The starting design is a small helical binder docked against an acetyltransferase from Halobacteria, a member of the enzyme class that moves acetyl groups from acetyl-CoA onto other molecules. Structures and binding outcomes alike are computed here; nobody has measured any of them.

Target sequence: MVRAYEPSDAEDLWTLKRAFERGLGAGTGNEEKEAVYEAKLDESYREEYLDWVGRCITEDRRSVQVGERDDELVGYVFVLPESLAYIWDAAVLNEVYVDPAYRGTDLGDALMEGALAYARDMDLPLDRMVLDVDRENDRAQAFYERWGFEHWGEMVGRDL

Starting binder sequence: MRRYIPPAELRERVRRILDVLFGGGPEAERAYREVSRALGRSRRERRRVLRRVRRRLERFLEASGYFARERRLFRRMFARLARRILRQ

Predicted starting complex, target first:
């Protein structure tokens, strides 16, 4: 079951967020970098992250959606709310995570359906959702490809 | 095709984005006041204010606990906001 995140889910979301970040750290293949990821997952960061989540869900509860199985939260999706996504003229998928035990089930698809349903309700100039995925994350890329995501472009920058 | 954004709505979006970028505290309020005042000024003055606010954002993000991916997202968010402000 996929549903909107509620503030009472904060501890469970934090557990999933830590798992999300630990997964990215492990993907570096470097124990020193993994330790840096783990060290950053402290109470100060927890407060910063949950405050950011709180601002997003205040605009629209669907900005963060959670997946439940057996009365446990085992995945989430974080879509930027319209007021932030407006800068891209398109919906923005910020984060998605599925507990490894539930990969290969329909949970990831259910989370993506929830994200896309929210995105379709937005009033944005482009009928499109964008995301940023690490080229080295083959599993995430395969998942997004199955959902029709393709290389859109590169962001290049300069100082103002 | 971009929608026209009324001035009051633009100010509201500026406030919301700066709140996210600066964590909603005194730095966010300071940034909002500076950018909001600049909205009625020349393009050159708006650019000068945006450069100053960007430098403060970089210091704020460097001091934060955010991961590199999150800091990159916030930098892109500011850059895109700045482009919209400079087009006004």
């Amino acid at each position: 079951m996929v549903r909107a995140y509620e503030p009472s889910d904060a501890e469970d979301l934090w557990t999933l967020k830590r798992a999300f970040e630990r997964g990215l750290g492990a993907g570096t293949g470097n124990e020193e970098k993994e330790a840096v990821y783990e060290a950053k997952l402290d109470e100060s960061y927890r407060e910063e992250y949950l405050d950011w989540v709180g601002r997003c869900i205040t605009e629209d509860r669907r900005s963060v959606q959670v997946g439940e199985r057996d009365d446990e939260l085992v995945g989430y999706v974080f879509v930027l709310p319209e007021s932030l996504a407006y800068i891209w003229d398109a919906a923005v998928l910020n984060e998605v995570y599925v507990d490894p035990a539930y990969r290969g089930t329909d949970l990831g698809d259910a989370l993506m359906e929830g994200a896309l349903a929210y995105a379709r309700d937005m009033d944005l100039p482009l009928d499109r959702m964008v995301l940023d995925v690490d080229r080295e994350n083959d599993r995430a890329q395969a998942f997004y490809e199955r959902w029709g995501f393709e290389h859109w472009g590169e962001m290049v920058g300069r100082d103002l | 095709m971009r929608r026209y954004i009324p001035p009051a709505e633009l100010r509201e979006r500026v406030r919301r984005i700066l709140d996210v970028l600066f964590g909603g505290g005194p730095e966010a309020e300071r940034a909002y006041r500076e950018v909001s005042r600049a909205l009625g000024r020349s393009r050159r003055e708006r650019r000068r204010v945006l450069r100053r606010v960007r430098r403060r954002l970089e210091r704020f993000l460097e001091a934060s606990g955010y991961f590199a991916r999150e800091r990159r997202l916030f930098r892109r968010m500011f850059a895109r906001l700045a482009r919209r402000i400079l087009r006004q």

Two binder helices do most of the work. Helix 1 lays Ile17 on the target's Leu84 and Ile87, and Val20 on its Trp52 and Leu84. Helix 4 runs alongside, with Leu73, Phe74 and Met77 covering the target's Trp52, Leu84 and Trp88, while Arg80 and Arg84 reach the stretch from Tyr86 to Asp89. Just before helix 4, a loop puts Phe67 among the target's Glu21, Tyr37, Lys40, Leu41 and Tyr45. So the site is a greasy, aromatic strip with charges around it. Each mutant below is compared with the baseline, meaning the best design so far.

**Mutant 1: positions 24 and 80**

What tryptophan in place of Gly24 plus tyrosine in place of Arg80 does to binding is, by prediction, weaken it. The baseline stays as it was. Gly24, in the loop after helix 1, comes only marginally near the target's Arg55, and the tryptophan finds no lasting partner. On helix 4, Arg80 hydrogen-bonds to the backbone of the target's Ile87 and lies on Ile87 and Trp88; the tyrosine rests on Tyr86 and Ile87 instead. Losing the arginine's polar contact may be part of the cost, but the pair can't be separated.

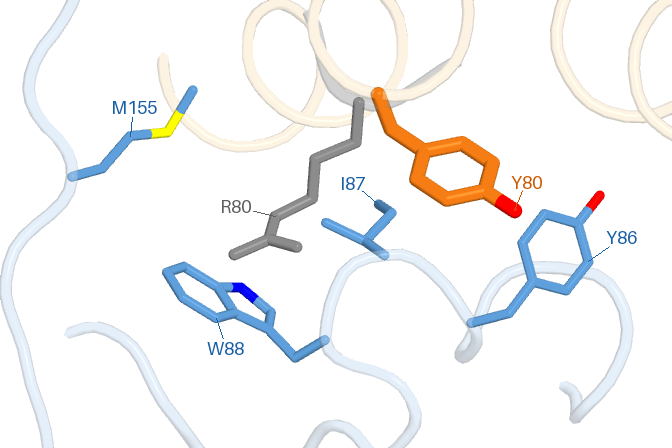
Close-up of tyrosine (orange) in place of the binder's Arg80 (gray), with the target's Tyr86, Ile87, Trp88 and Met155 in blue. Here and below, any dashes link polar atoms that lie close in one sampled model; the text goes by what most predictions agree on, which may be fewer bonds.

**Mutant 2: positions 17 and 84**

According to the structural model, arginine in place of Ile17 plus leucine in place of Arg84 sharply decreases binding to the target. Neither mutation is kept. Ile17 sits on helix 1 against the target's Leu84 and Ile87; the arginine gives that up for a hydrogen bond to the backbone of Ser83. At the end of helix 4, Arg84 pairs with the target's Asp89 and touches Tyr86 and Ile87, while the leucine holds nothing steadily. A plausible reading is that charge replaces grease in one place and grease replaces charge in the other, though the shares are unknown.

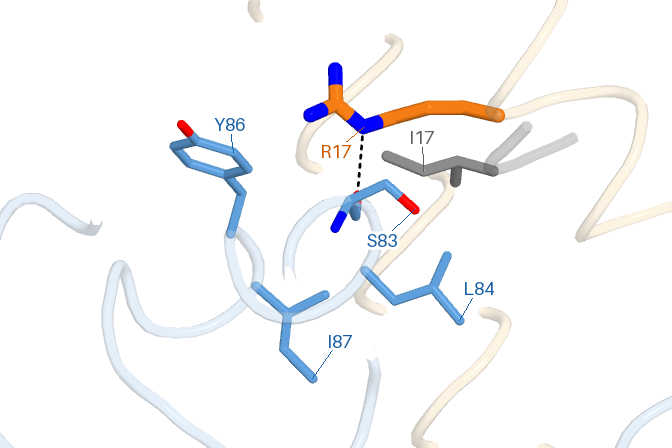
Close-up of arginine in place of the binder's Ile17, with the target's Ser83, Leu84, Tyr86 and Ile87.

**Mutant 3: position 76**

The variant with glutamate in place of Arg76 is predicted to bind the target better, and it becomes the new baseline. Arg76, on helix 4, forms a salt bridge with the target's Asp132 and lies on Met155. The glutamate drops the salt bridge, keeps Met155, and adds both packing and a hydrogen bond to Trp88. Perhaps a smaller side chain simply fits better beside Trp88 and Met155 than a long arginine does.

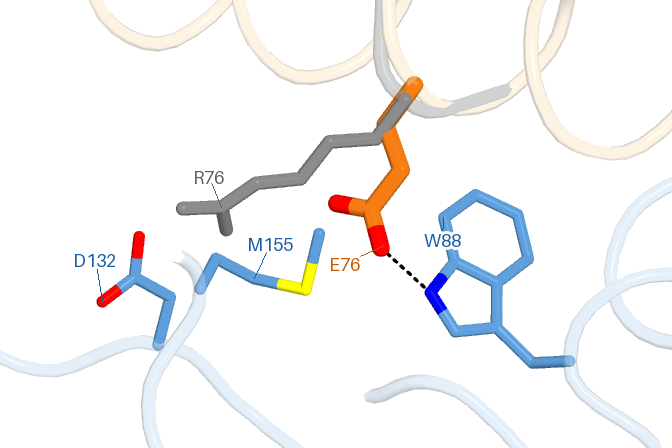
Close-up of glutamate in place of the binder's Arg76, with the target's Trp88, Asp132 and Met155.

**Mutant 4: position 67**

It seems that the variant with serine in place of Phe67 binds the target less strongly than the baseline, as far as the prediction goes, so Phe67 stays. This loop residue fills a pocket lined by the target's Glu21, Tyr37, Lys40, Leu41 and Tyr45. The serine only grazes Glu21 and Tyr45, and some of the neighboring loop hydrogen bonds, to Lys40 and Glu48, vanish too. The likely reason is size: serine is too small and too polar to replace a phenyl ring here.

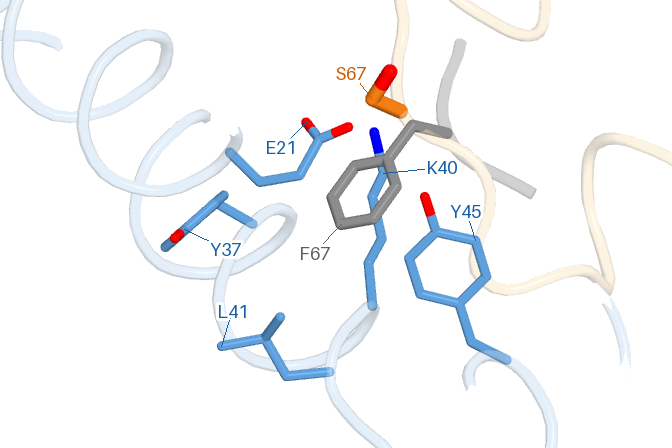
Close-up of serine in place of the binder's Phe67, with the target's Glu21, Tyr37, Lys40, Leu41 and Tyr45.

**Mutant 5: positions 10 and 70**

Against the target, the variant with lysine in place of Leu10 and arginine in place of Glu70 is predicted to perform worse than the baseline, which carries on unchanged. Leu10, on helix 1, has only a faint contact with the target's Tyr86, and the lysine has none. Glu70, on helix 4, makes a salt bridge with the target's Lys17 and a hydrogen bond to Tyr45. The arginine loses both and faces Lys17 with like charge. That repulsion is a reasonable suspect, but Leu10 changed as well.

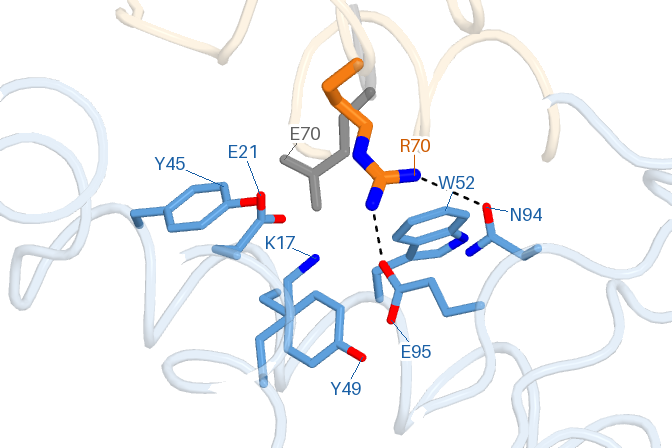
Close-up of arginine in place of the binder's Glu70, with the target's Lys17, Glu21, Tyr45, Tyr49, Trp52, Asn94 and Glu95.

**Mutant 6: positions 66 and 74**

Computed for arginine in place of Tyr66 plus isoleucine in place of Phe74: weaker binding to the target. Both original residues remain. Tyr66, in the loop before helix 4, lies on the target's Tyr45 and Glu48 and hydrogen-bonds to the backbone of Glu48; the arginine keeps only the backbone hydrogen bond to Lys40. Phe74 covers the target's Trp52 from helix 4, and the isoleucine doesn't hold that contact. Lost aromatic packing could explain the result, without saying which position matters more.

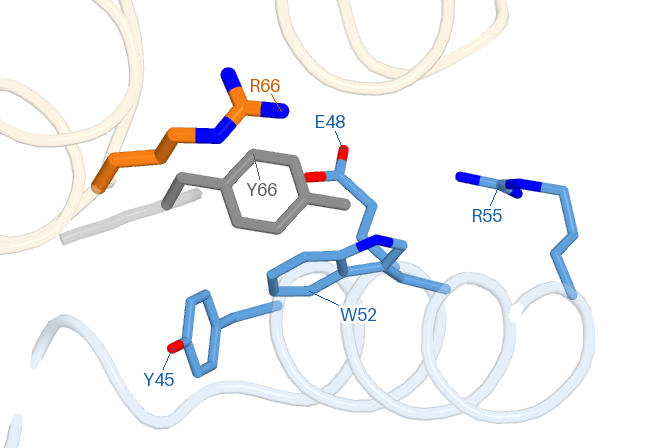
Close-up of arginine in place of the binder's Tyr66, with the target's Tyr45, Glu48, Trp52 and Arg55.

**Mutant 7: positions 13 and 70**

What glutamine in place of Arg13 plus arginine in place of Glu70 does to predicted binding is weaken it badly. The baseline holds. In it, Arg13 on helix 1 lies on the target's Tyr86 and hydrogen-bonds to the backbone of Glu82, while Glu70 pairs with Lys17. The model can't place this mutant reliably, so there are no new contacts to interpret. Turning Glu70 positive next to Lys17 fits the loss, but the glutamine may contribute.

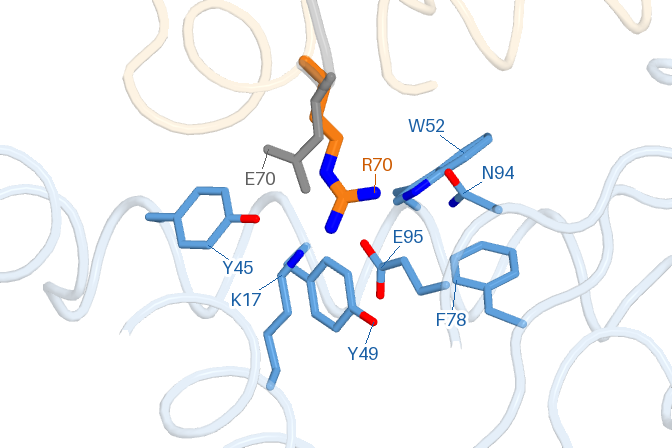
Close-up of arginine in place of the binder's Glu70, the variant laid onto the earlier design's pose, with the target's Lys17, Tyr45, Tyr49, Trp52, Phe78, Asn94 and Glu95.

**Mutant 8: position 5**

According to the structural model, leucine in place of Ile5 decreases binding to the target, and the isoleucine is retained. Ile5 sits in the loop ahead of helix 1, against the target's Tyr86, and the leucine touches the same residue. The visible losses are elsewhere: hydrogen bonds from Gly65 and Tyr66 to the target's Lys40 and Glu48. Nothing in the contacts at position 5 itself explains the drop.

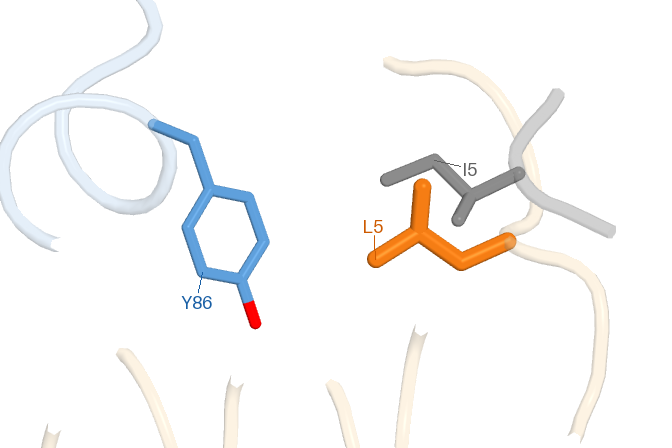
Close-up of leucine in place of the binder's Ile5, with the target's Tyr86.

**Mutant 9: position 76 again**

The variant with methionine in place of Glu76 is predicted to bind the target about as well, so the baseline keeps its glutamate. Glu76 touches the target's Trp88 and Met155 and hydrogen-bonds to Trp88. The methionine keeps only Met155. That hydrogen bond is therefore probably not essential, and an uncharged side chain looks acceptable here.

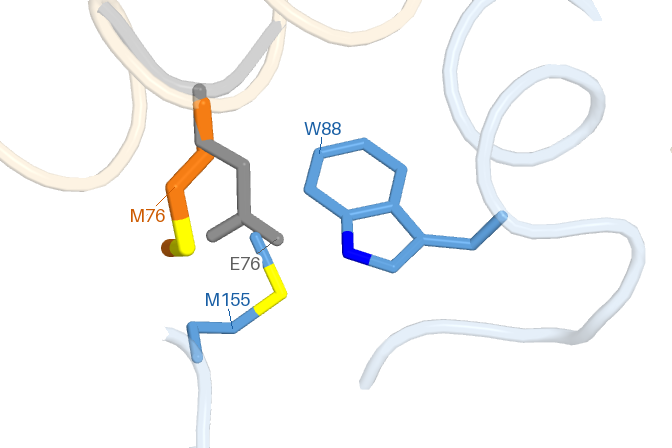
Close-up of methionine in place of the binder's Glu76, with the target's Trp88 and Met155.

**Mutant 10: positions 69 and 84**

It seems, from the prediction, that the variant with proline in place of Arg69 and tryptophan in place of Arg84 binds the target less strongly than the baseline. Both arginines stay. Arg69, early in helix 4, forms a salt bridge with the target's Glu95 and a hydrogen bond to Asn94; the proline has no steady contact. Arg84 gives up its salt bridge with Asp89, and the tryptophan rests on Ile87 alone. The whole binder also shifts, so the loss can't be pinned on one position, though two missing charge pairs are a fair suspicion.

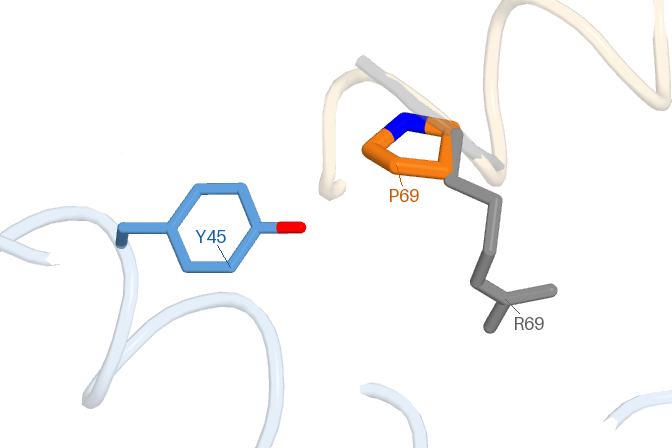
Close-up of proline in place of the binder's Arg69, the old binder laid onto the new pose, with the target's Tyr45.

**Mutant 11: positions 10 and 13**

Against the target, the variant with isoleucine in place of Leu10 and aspartate in place of Arg13 is predicted to perform worse than the baseline, and neither mutation is adopted. Leu10 contributes little to begin with. Arg13 loses its hold on the target's Tyr86 and the Glu82 backbone, and the aspartate makes no steady contact. A negative charge near Glu82 is probably unwelcome. Ile5 and Ile17 also lose packing on Tyr86 and Ile87.

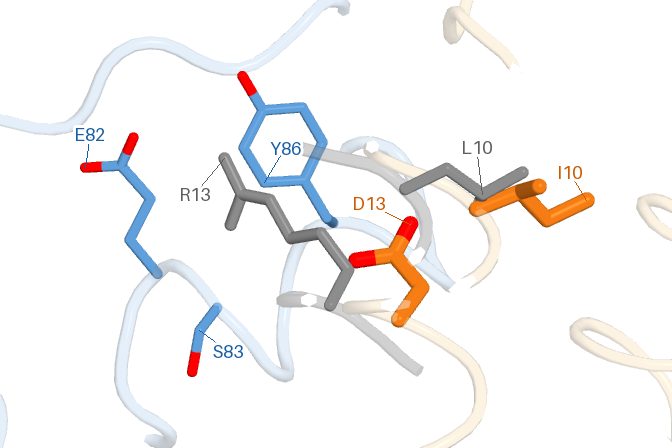
Close-up of aspartate in place of the binder's Arg13 and isoleucine in place of its Leu10, with the target's Glu82, Ser83 and Tyr86.

**Mutant 12: position 77**

Computed for valine in place of Met77: weaker binding to the target. The methionine stays. From helix 4 it lies on the target's Ile87 and Trp88, and the valine still touches both. Being shorter, it probably covers them less fully. Ile17 also loses Ile87, and Arg69 and Arg72 lose polar contacts with Asn94 and Asp132.

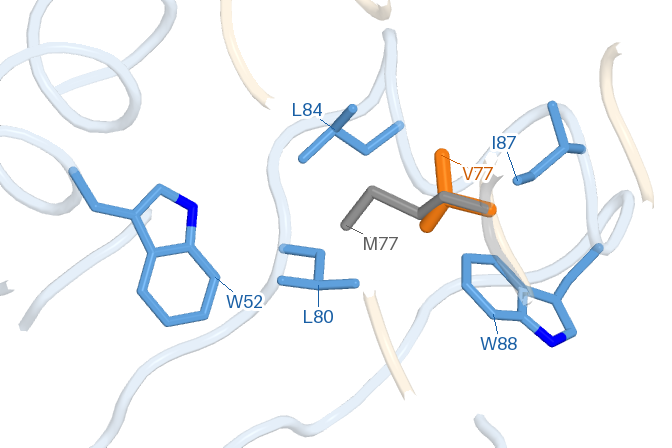
Close-up of valine in place of the binder's Met77, with the target's Trp52, Leu80, Leu84, Ile87 and Trp88.

**Mutant 13: positions 13 and 65**

What leucine in place of Arg13 plus leucine in place of Gly65 does to predicted binding is weaken it severely. The baseline is untouched. Leu13 still lies on the target's Tyr86 but lacks the hydrogen bond to Glu82. In the loop before helix 4, Gly65 makes backbone hydrogen bonds to the target's Lys40 and Glu48; the leucine loses them and only skims Lys40 and Asp42. Those lost polar contacts may well matter, but the two positions aren't separated.

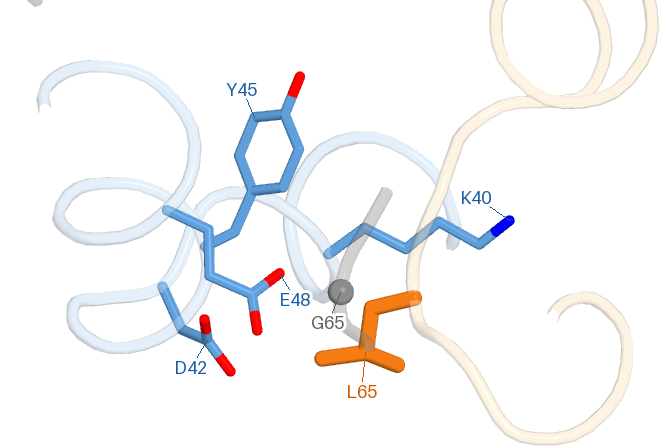
Close-up of leucine in place of the binder's Gly65, with the target's Lys40, Asp42, Tyr45 and Glu48.

**Mutant 14: position 20**

According to the structural model, tryptophan in place of Val20 decreases binding to the target, so the valine remains. On helix 1, Val20 lies on the target's Trp52 and Leu84. The tryptophan keeps both and adds Arg55 and Cys56, yet Ile5 and Ile17 lose their packing on Tyr86 and Ile87. The likely problem is bulk: a larger side chain gains contacts locally while its neighbors lose theirs.

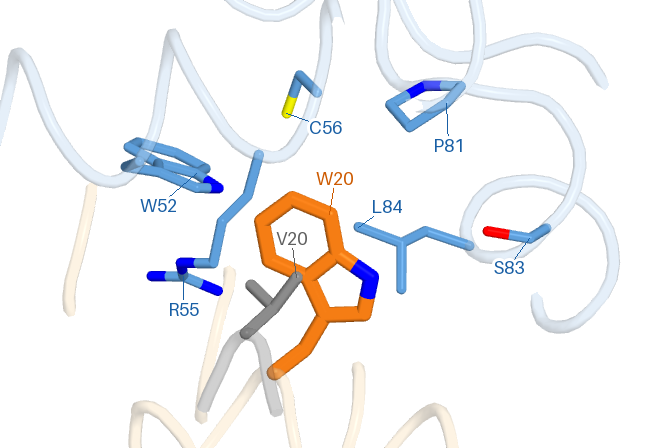
Close-up of tryptophan in place of the binder's Val20, with the target's Trp52, Arg55, Cys56, Pro81, Ser83 and Leu84.

**Mutant 15: position 74**

The variant with valine in place of Phe74 is predicted to bind the target worse, and the phenylalanine is kept. Phe74 lies on the target's Trp52, and the valine has no steady contact with it. This mutation stands alone, so the prediction points to the position itself: a small aliphatic side chain probably can't cover Trp52 as an aromatic ring does. Loop hydrogen bonds to Lys40 and Glu48 disappear as well.

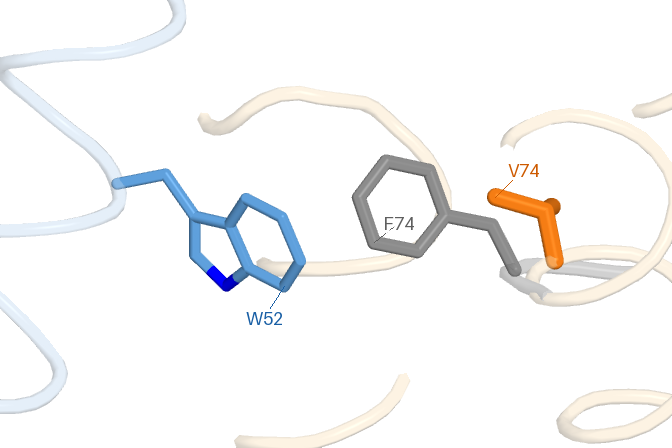
Close-up of valine in place of the binder's Phe74, with the target's Trp52.

**Mutant 16: position 65**

It seems that the variant with arginine in place of Gly65 binds the target about as strongly as the baseline, by prediction, so the glycine is kept. The arginine preserves the backbone hydrogen bonds to the target's Lys40 and Glu48, and adds a salt bridge with Asp42 and packing on Ser44, Tyr45 and Glu48. Tyr66, however, loses its packing on Tyr45, which may offset the gains.

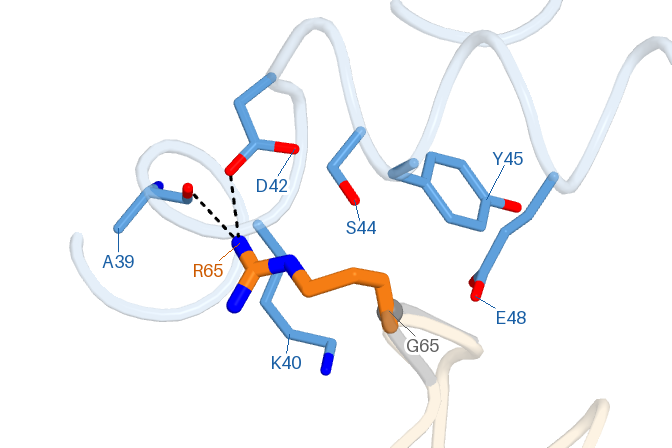
Close-up of arginine in place of the binder's Gly65, with the target's Ala39, Lys40, Asp42, Ser44, Tyr45 and Glu48.

**Mutant 17: positions 23 and 66**

Against the target, the variant with proline in place of Gly23 and phenylalanine in place of Tyr66 is predicted to perform better than the baseline, and both mutations are carried forward. Proline 23, in the loop after helix 1, has only marginal contact with the target's Asp51 and Arg55. Tyr66 gives up its hydrogen bonds to Lys40 and Glu48; the phenylalanine keeps Tyr45 and Glu48 and adds Trp52. A less polar ring plausibly suits that aromatic surface, but the proline's share is unknown.

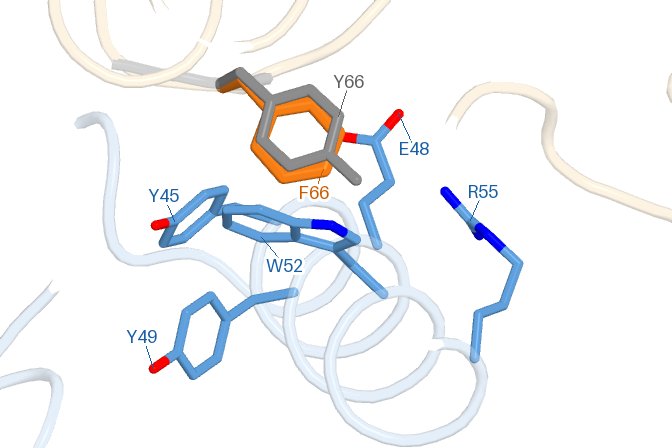
Close-up of phenylalanine in place of the binder's Tyr66, with the target's Tyr45, Glu48, Tyr49, Trp52 and Arg55.

**The best design, and what this target wants**

The best design overall is this last one, with Pro23, Phe66 and Glu76. It is predicted to bind far better than the starting design.

Final binder sequence: MRRYIPPAELRERVRRILDVLFPGGPEAERAYREVSRALGRSRRERRRVLRRVRRRLERFLEASGFFARERRLFREMFARLARRILRQ

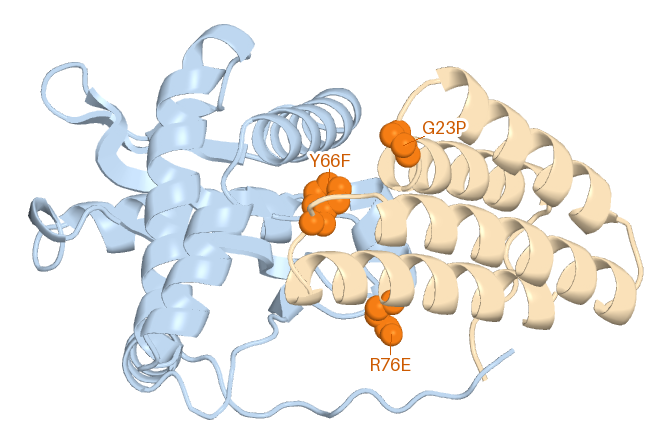
The whole final complex, target in pale blue and binder in pale orange, with the side chains that differ from the start as orange spheres.

The predictions favor a binder that covers the target's strip from Trp52 through Leu84 to Trp88 with well-fitted hydrophobic side chains. Phenylalanine at 74 and 67, methionine at 77, valine at 20 and isoleucine at 5 each do better than the single replacement tried alone. Isoleucine at 17 probably belongs with them, and phenylalanine at 66 looks promising, though both were tested only in pairs.

Around that strip, charge should complement the target: a negative residue at 70 facing Lys17, and arginines at 69 and 84 facing Glu95 and Asp89. Arginine at 13 and 80 also looks useful. All of these rest on paired mutations, so hold them loosely. Position 76 takes glutamate or methionine equally well, and position 65 tolerates arginine when the loop's backbone hydrogen bonds survive.

What to avoid, by the same predictions, is shrinking the aromatic residues, forcing extra bulk in at 20, and, more tentatively, placing positive charge beside Lys17.